# Editing a minibinder against tRNA-specific adenosine deaminase

The target is tRNA-specific adenosine deaminase from Gammaproteobacteria: MNNQEHDEYWMRQALAYADKAEAENEIPVGAVIVRDGQLIAAGWNRSIGCHDPSAHAEMMAIREAGKQVQNYRLVDCTLYVTLEPCPMCAGLLVHSRVKRVVYGASDAKTGAAGSIMNLLQEPQLNHQPEVTSGVLGEQCSEKLSNFFRRRRKEHKAAKKARKLQGDSAAQD

The starting minibinder has 76 residues: QFFFEDFFEELDEQMEAVMEEFMELIKENGDEEEMEEIFKELAKEKFSPEILQFFTEEDLDELYEDFLEEFEEELR

Here is the predicted structure of the unmutated complex.
Amino acid sequence: MNNQEHDEYWMRQALAYADKAEAENEIPVGAVIVRDGQLIAAGWNRSIGCHDPSAHAEMMAIREAGKQVQNYRLVDCTLYVTLEPCPMCAGLLVHSRVKRVVYGASDAKTGAAGSIMNLLQEPQLNHQPEVTSGVLGEQCSEKLSNFFRRRRKEHKAAKKARKLQGDSAAQD
Amino acid sequence: QFFFEDFFEELDEQMEAVMEEFMELIKENGDEEEMEEIFKELAKEKFSPEILQFFTEEDLDELYEDFLEEFEEELR
């Protein structure tokens, strides 16, 4: 496999973990950590179910990887994540010393690998991983759009059901 | 990463802004064909990038249809 095919393969694995998040009604973001062509760890977004604002796909994957390699420094590892890291996770990635970060979709609101800031390439920090963006970007973005479309329809249906109950009580 | 709990509150607020301006614009004289385009352009204008990034053109079509359905129900 060439580099693009290799990156697309692992991003598809990250997308499969995003499906686990979606099955739990979480924003469908998935992540995998790879070293020497082997899966070291995976994570998916669990912030709502865990009641934990830090339970992002990257955070979960990095924590598992640290346990697997018995080191908080993940030298020679590549993180694949379906959505651009936020500032929290970008800072974590710097601390972890990962060699590469590969992401799919950009995050216009909180993306810290180029969208609202770029902590992964901040020269004053003590580590700058290699960054590749847009890998399966359309598929990653579509998974998020599909999730929010479904949730939007559910939200409107719930509002309509409450309106019908209120209309029965307050018919004037 | 995007915080989920704020998304629908923001969408509801931005949708309200779309509806308010849309109603002002169609008071003058709205062709039915122009009404849909006006609505979709307002949504693209009023929705923040964080919200708009999750809407395709087809999603905006559905949003307009949902709006028309609610509007007709309120006129009954």

The site centers on a target helix with a hydrophobic patch (L144, F147, F148) and a basic stretch (R149, R151, R152, K153, K156, K159, K160). Nearby target loops contribute I27, H56, L83 and S106 through T110.

Nothing here is measured: all structures and effects on binding are computed predictions. Each step edits the incumbent, the best design so far. Edited residues belong to the binder, and the residues they touch belong to the target.

1. What does E10→A + E50→K + E62→D do? E10 forms a salt bridge with target K109, E50 rests against that lysine, and E62 pairs with K153. The set is predicted to destabilize the complex. No reliable pose emerges, but making K109's surroundings more positive may be the cost.

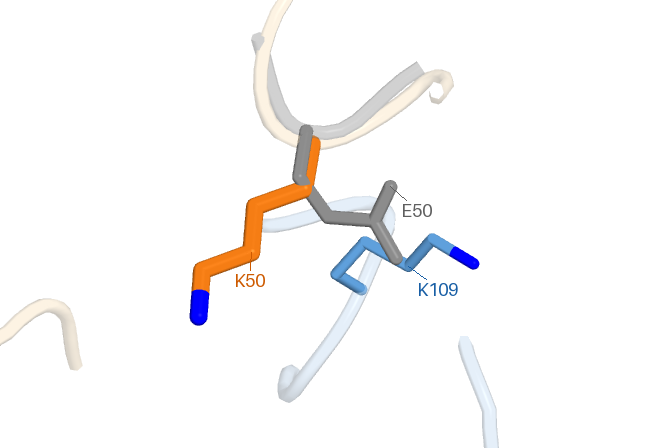
E50→K beside target K109, with the old side chain gray, the new one orange and target residues blue. Here and below, any dashes link polar atoms that lie close in one sampled model; the discussion ignores those that don't recur across predictions.

2. How does Q1→N + E10→D + L11→F fare? The old residues touch target H56, K109 and R152, respectively. The prediction is neutral, so the incumbent stays. N1 grazes I48, F11 keeps the R152 contact, and the shorter D10 loses its salt bridge, which may be dispensable here.

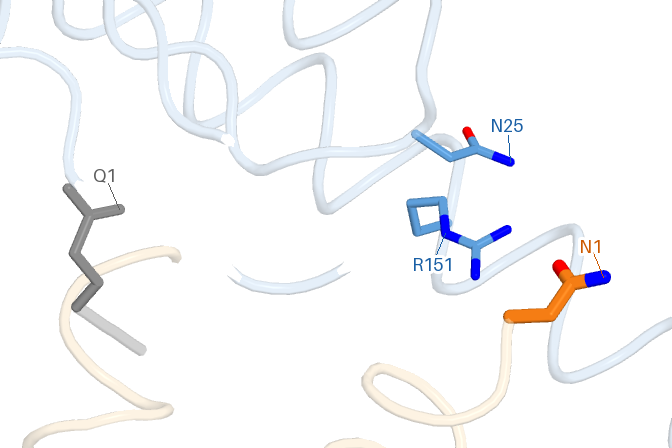
Q1→N near target N25 and R151, with the old binder laid onto the new pose.

3. What about F2→L + L11→K + P49→D? F2 lies against target I27, K109 and F148, L11 meets R152, and P49 has no lasting partner. These edits are predicted to be deleterious. The pose is uncertain, though a lysine beside R152 could be repelled.

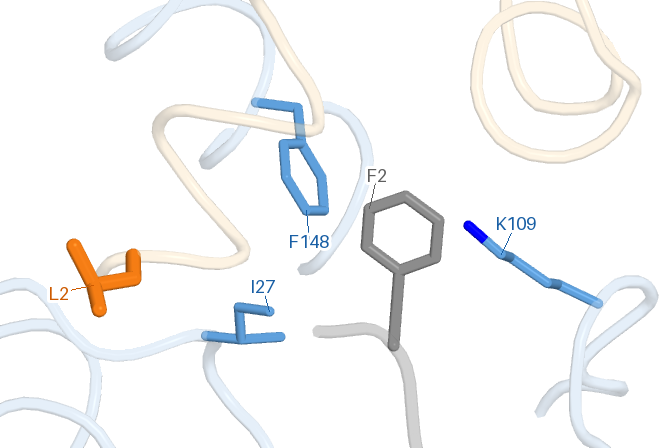
F2→L with target I27, K109 and F148, the variant laid onto the earlier pose.

4. Does Q1→F + E50→Y + E73→R matter? Q1 touches target H56, E50 touches K109, and E73 pairs with K160. Predicted stability is about unchanged, and the starting design remains the incumbent. Without a trustworthy pose, contacts cannot say why.

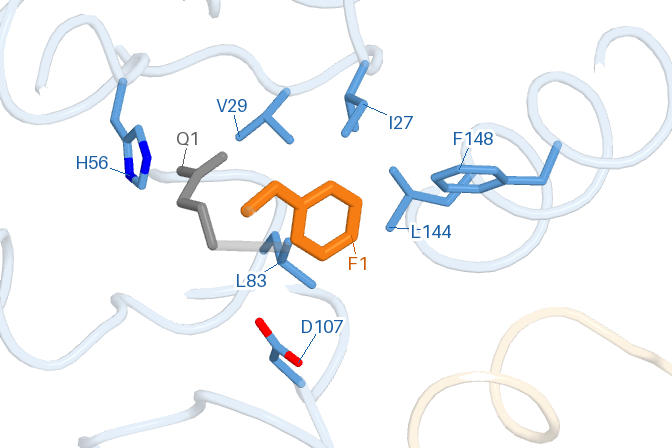
Q1→F among target residues including I27, H56, L83 and F148.

5. What follows from F3→L + Q53→T + E73→Q? F3 has no steady partner, Q53 brushes target S106 through A108 and S145, and E73 pairs with K160. Destabilization is predicted. The variant cannot be placed reliably, leaving the cause open.

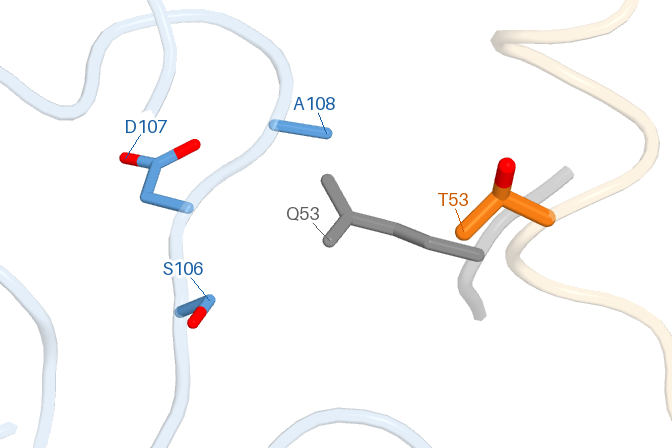
Q53→T beside target S106, D107 and A108.

6. How does the complex respond to Q1→G + F7→Y + T56→H? Q1 contacts target H56, F7 lies on F148, and T56 grazes R149. The edits are predicted to stabilize it and are carried forward. In a shifted pose, G1 is free, Y7 keeps F148 while hydrogen-bonding to R152, and binder H56 bonds to E142 and touches S145. Binder Q53 now hydrogen-bonds to the backbone of S106 and A108. These polar links plausibly explain the gain, though no edit is isolated.

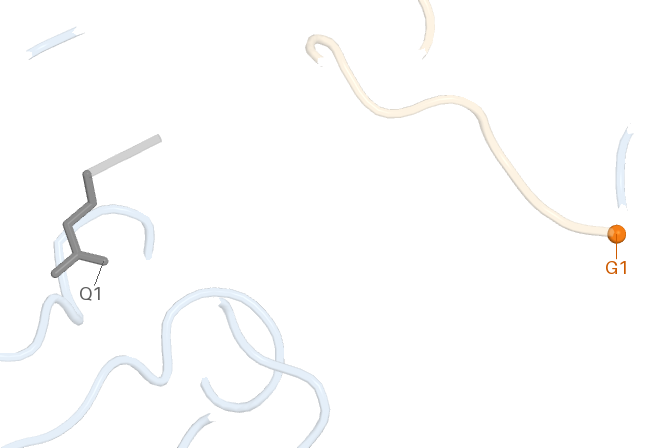
Q1→G, with the old binder laid onto the new pose and no target residue close enough to draw.

7. What happens with F4→M + F55→H + D66→E? F4 has no steady contact in the shifted pose, F55 leans on target R152, and D66 forms a salt bridge with K156. The combination is predicted to be deleterious. No dependable pose results, but histidine may pack less well against the arginine than a hydrophobic residue does.

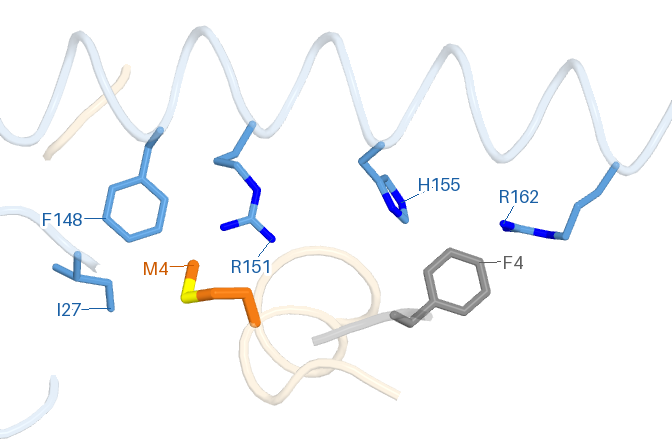
F4→M near target I27, F148, R151 and H155, the variant laid onto the earlier pose.

8. Where does F4→E + E50→S + F54→W lead? F4 is unengaged, E50 touches target K109, and F54 covers L144, S145 and F148, its backbone bonded to R152. Predicted to be beneficial, this variant becomes the incumbent. E4 meets F147 and forms a salt bridge with R151, S50 keeps K109, and W54 extends to L83 and S141. Binder F2 also settles onto I27 and F148. Charge pairing and a broader ring probably both help.

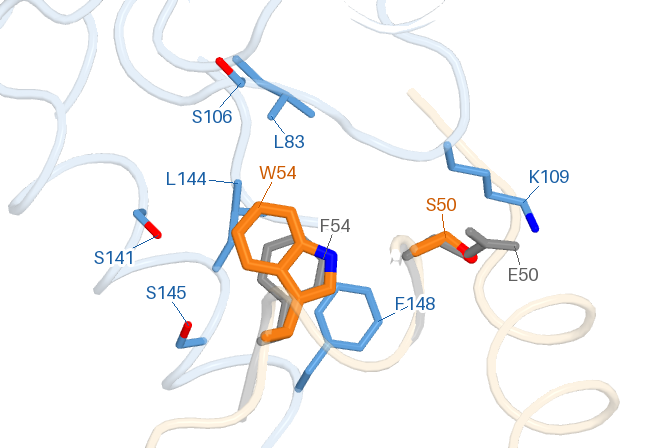
F54→W + E50→S with target residues including L83, K109, S141, L144 and F148.

9. What does G1→A + F55→L + D66→S change? G1's backbone now bonds to target H56, F55 touches R152, and D66 pairs with K156. The edits are predicted to be neutral and are left behind. A1 loses its bond, as does W54's backbone, but L55 still meets R152 and S66 hydrogen-bonds to K156, perhaps serving as adequate substitutes.

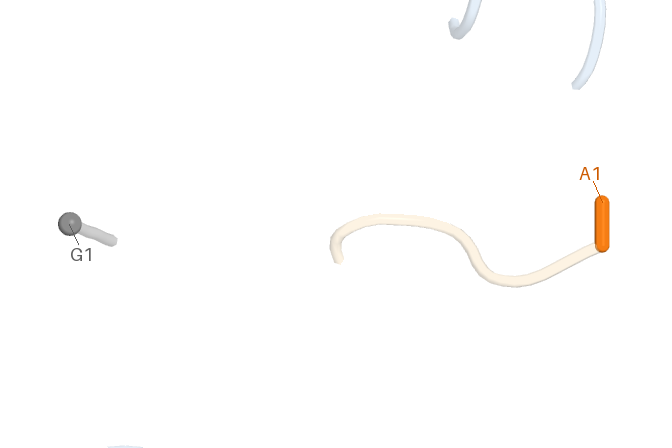
G1→A, with the old binder laid onto the new pose and no target residue within drawing range.

10. And G1→S + F8→L + Q53→L? G1 bonds to target H56, F8 spans R151, R152 and H155, and Q53 bonds to the S106 and A108 backbone. This set is predicted to destabilize the complex severely. L8 keeps the same partners, but S1 and L53 lose their hydrogen bonds, while binder F2 slips off I27 and F148 and E10 loses its salt bridge. Leucine's inability to replace glutamine's bonds is a likely contributor.

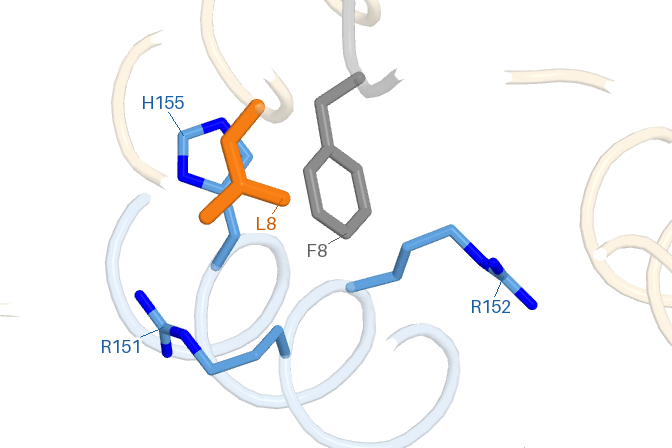
F8→L against target R151, R152 and H155.

11. What comes of F2→I + L11→Y + P49→Q? F2 contacts target I27, L83 and F148, L11 touches R152, and P49 skims A108. The prediction is a more stable complex, giving a new incumbent. I2 makes only light contact, but Y11 reaches both R152 and H155, and Q49 rests on A108. Binder H56 gains a hydrogen bond to N146, and E58 a salt bridge to R149. These additions may outweigh the lost ring.

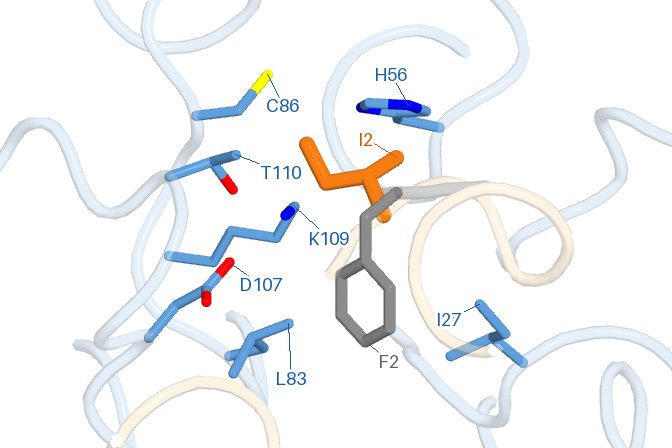
F2→I among target residues including I27, L83, D107 and K109.

12. Does M19→K + K44→R + F55→M make a difference? Only F55 has a steady partner, target R152. The predicted effect is neutral, and the incumbent stands. Binder H56 loses contacts, but M55 stays against R152, suggesting that a ring is optional there.

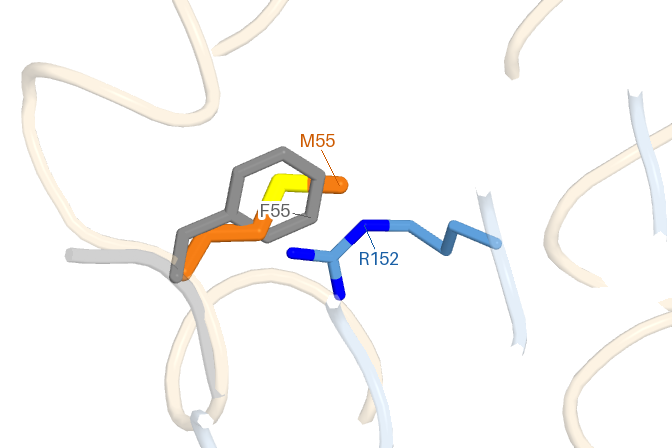
F55→M beside target R152.

13. How about F3→D + E9→R + R76→Q? F3 grazes target I27 and P53, while the others lack steady contacts. The edits are predicted to be beneficial and are kept. D3 still brushes I27, and R9 and Q76 remain unengaged. Binder I2 gains L144, while Q53 loses its packing against A108. The contacts do not clearly explain this gain.

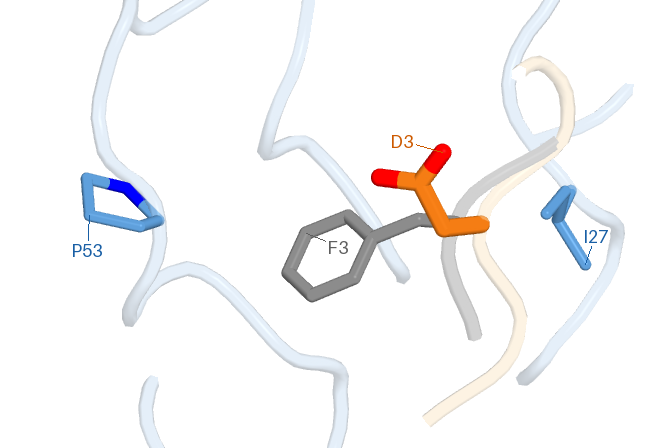
F3→D near target I27 and P53.

14. What is the effect of Y7→W + E58→T + D66→N? Y7 lies on target F148 and hydrogen-bonds to R152, while E58 and D66 pair with R149 and K156. The set is predicted to be strongly deleterious. W7 keeps only F148, T58 and N66 disengage, and binder W54 loses its backbone bond to R152. Binder E62 picks up R149, but apparently cannot make up for the missing hydroxyl and acids.

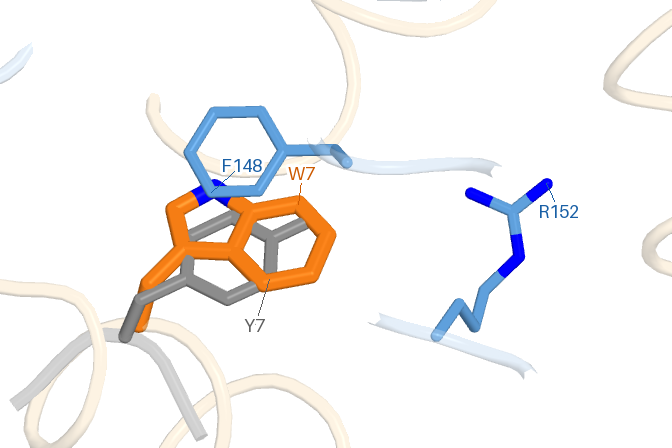
Y7→W with target F148 and R152.

15. What does E33→D + E45→Q + E73→A bring? Of these, only E73 engages the target, pairing with K160. Predicted stability hardly moves, so the incumbent remains. None of the new residues makes steady contact, implying that this outlying salt bridge contributes little.

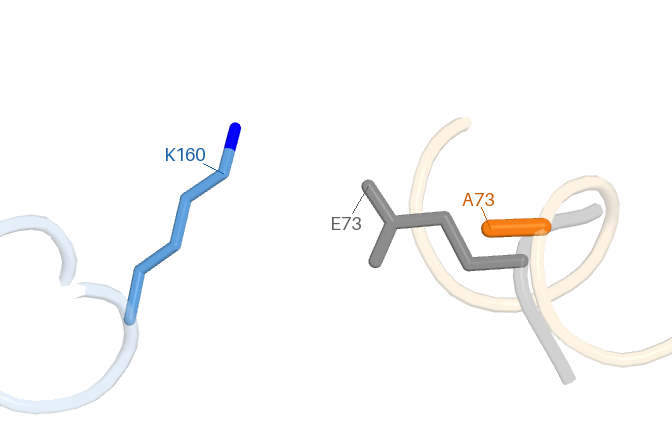
E73→A beside target K160.

16. How does I26→V + G30→T + F55→M turn out? I26 and G30 have no lasting partners, and F55 touches target R152. The edits are predicted to be neutral and are not adopted. M55 again holds R152. Binder H56 trades its N146 bond for one to E142, and E58 loses its R149 salt bridge, so this part of the interface seems adaptable.

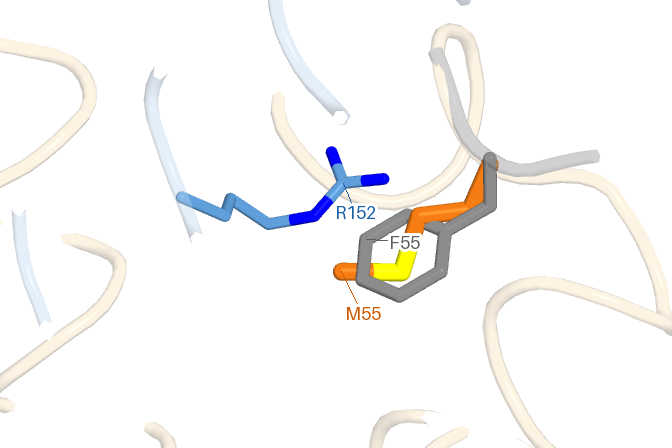
F55→M against target R152.

17. What results from L25→A + E28→N + E62→D? Only E62 has a steady contact, its salt bridge to target K153. A neutral prediction leaves the incumbent in place. The shorter D62 no longer reaches the lysine, suggesting that this pairing is expendable.

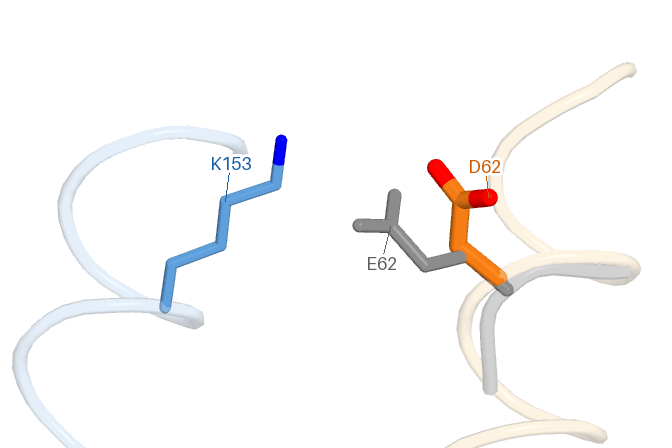
E62→D beside target K153.

The best design comes from step 13 and also carries the edits of steps 6, 8 and 11. It has a confidently modelled interface, and its complex is predicted to be far more stable than the starting one.

Its sequence is: GIDEEDYFREYDEQMEAVMEEFMELIKENGDEEEMEEIFKELAKEKFSQSILQWFHEEDLDELYEDFLEEFEEELQ

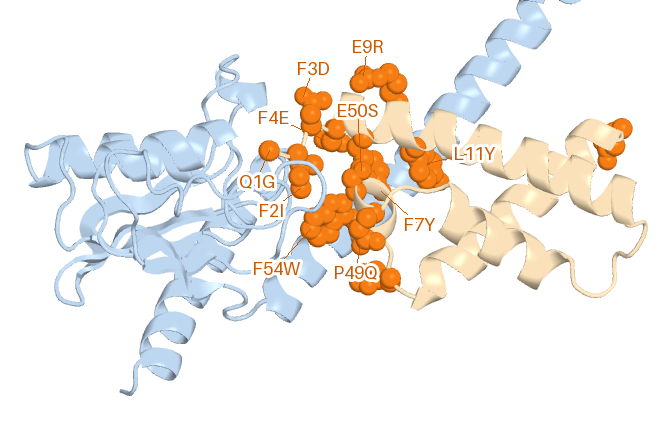
The final complex, with the target pale blue, the binder pale orange and side chains that differ from the start as orange spheres.

What does this target want from a binder? Since edits came in groups, preferences at single positions are inferences. The predictions favor hydrophobic cover for target L83, L144 and F148, supplied by binder I2 and the broad ring of W54. They favor aromatics at binder positions 7, 8 and 11 along target F148, R152 and H155, with Y7 hydrogen-bonding to R152. Binder position 55 accepts phenylalanine, leucine or methionine.

Around that core, the predictions favor hydrogen-bonding side chains: binder Q53 for the backbone of target S106 and A108, and binder H56 for target E142 or N146. Acids at binder positions 4, 12, 58, 59 and 66 complement the basic helix, while the salt bridges from positions 10, 62 and 73 appear individually dispensable.

The changes to avoid are those that, in combination with others, are predicted to be costly: lysine at binder position 11 or 50 facing a basic residue, histidine at 55, a smaller residue at 8 together with a nonpolar one at 53, and loss of the Y7 hydroxyl together with the acids at 58 and 66.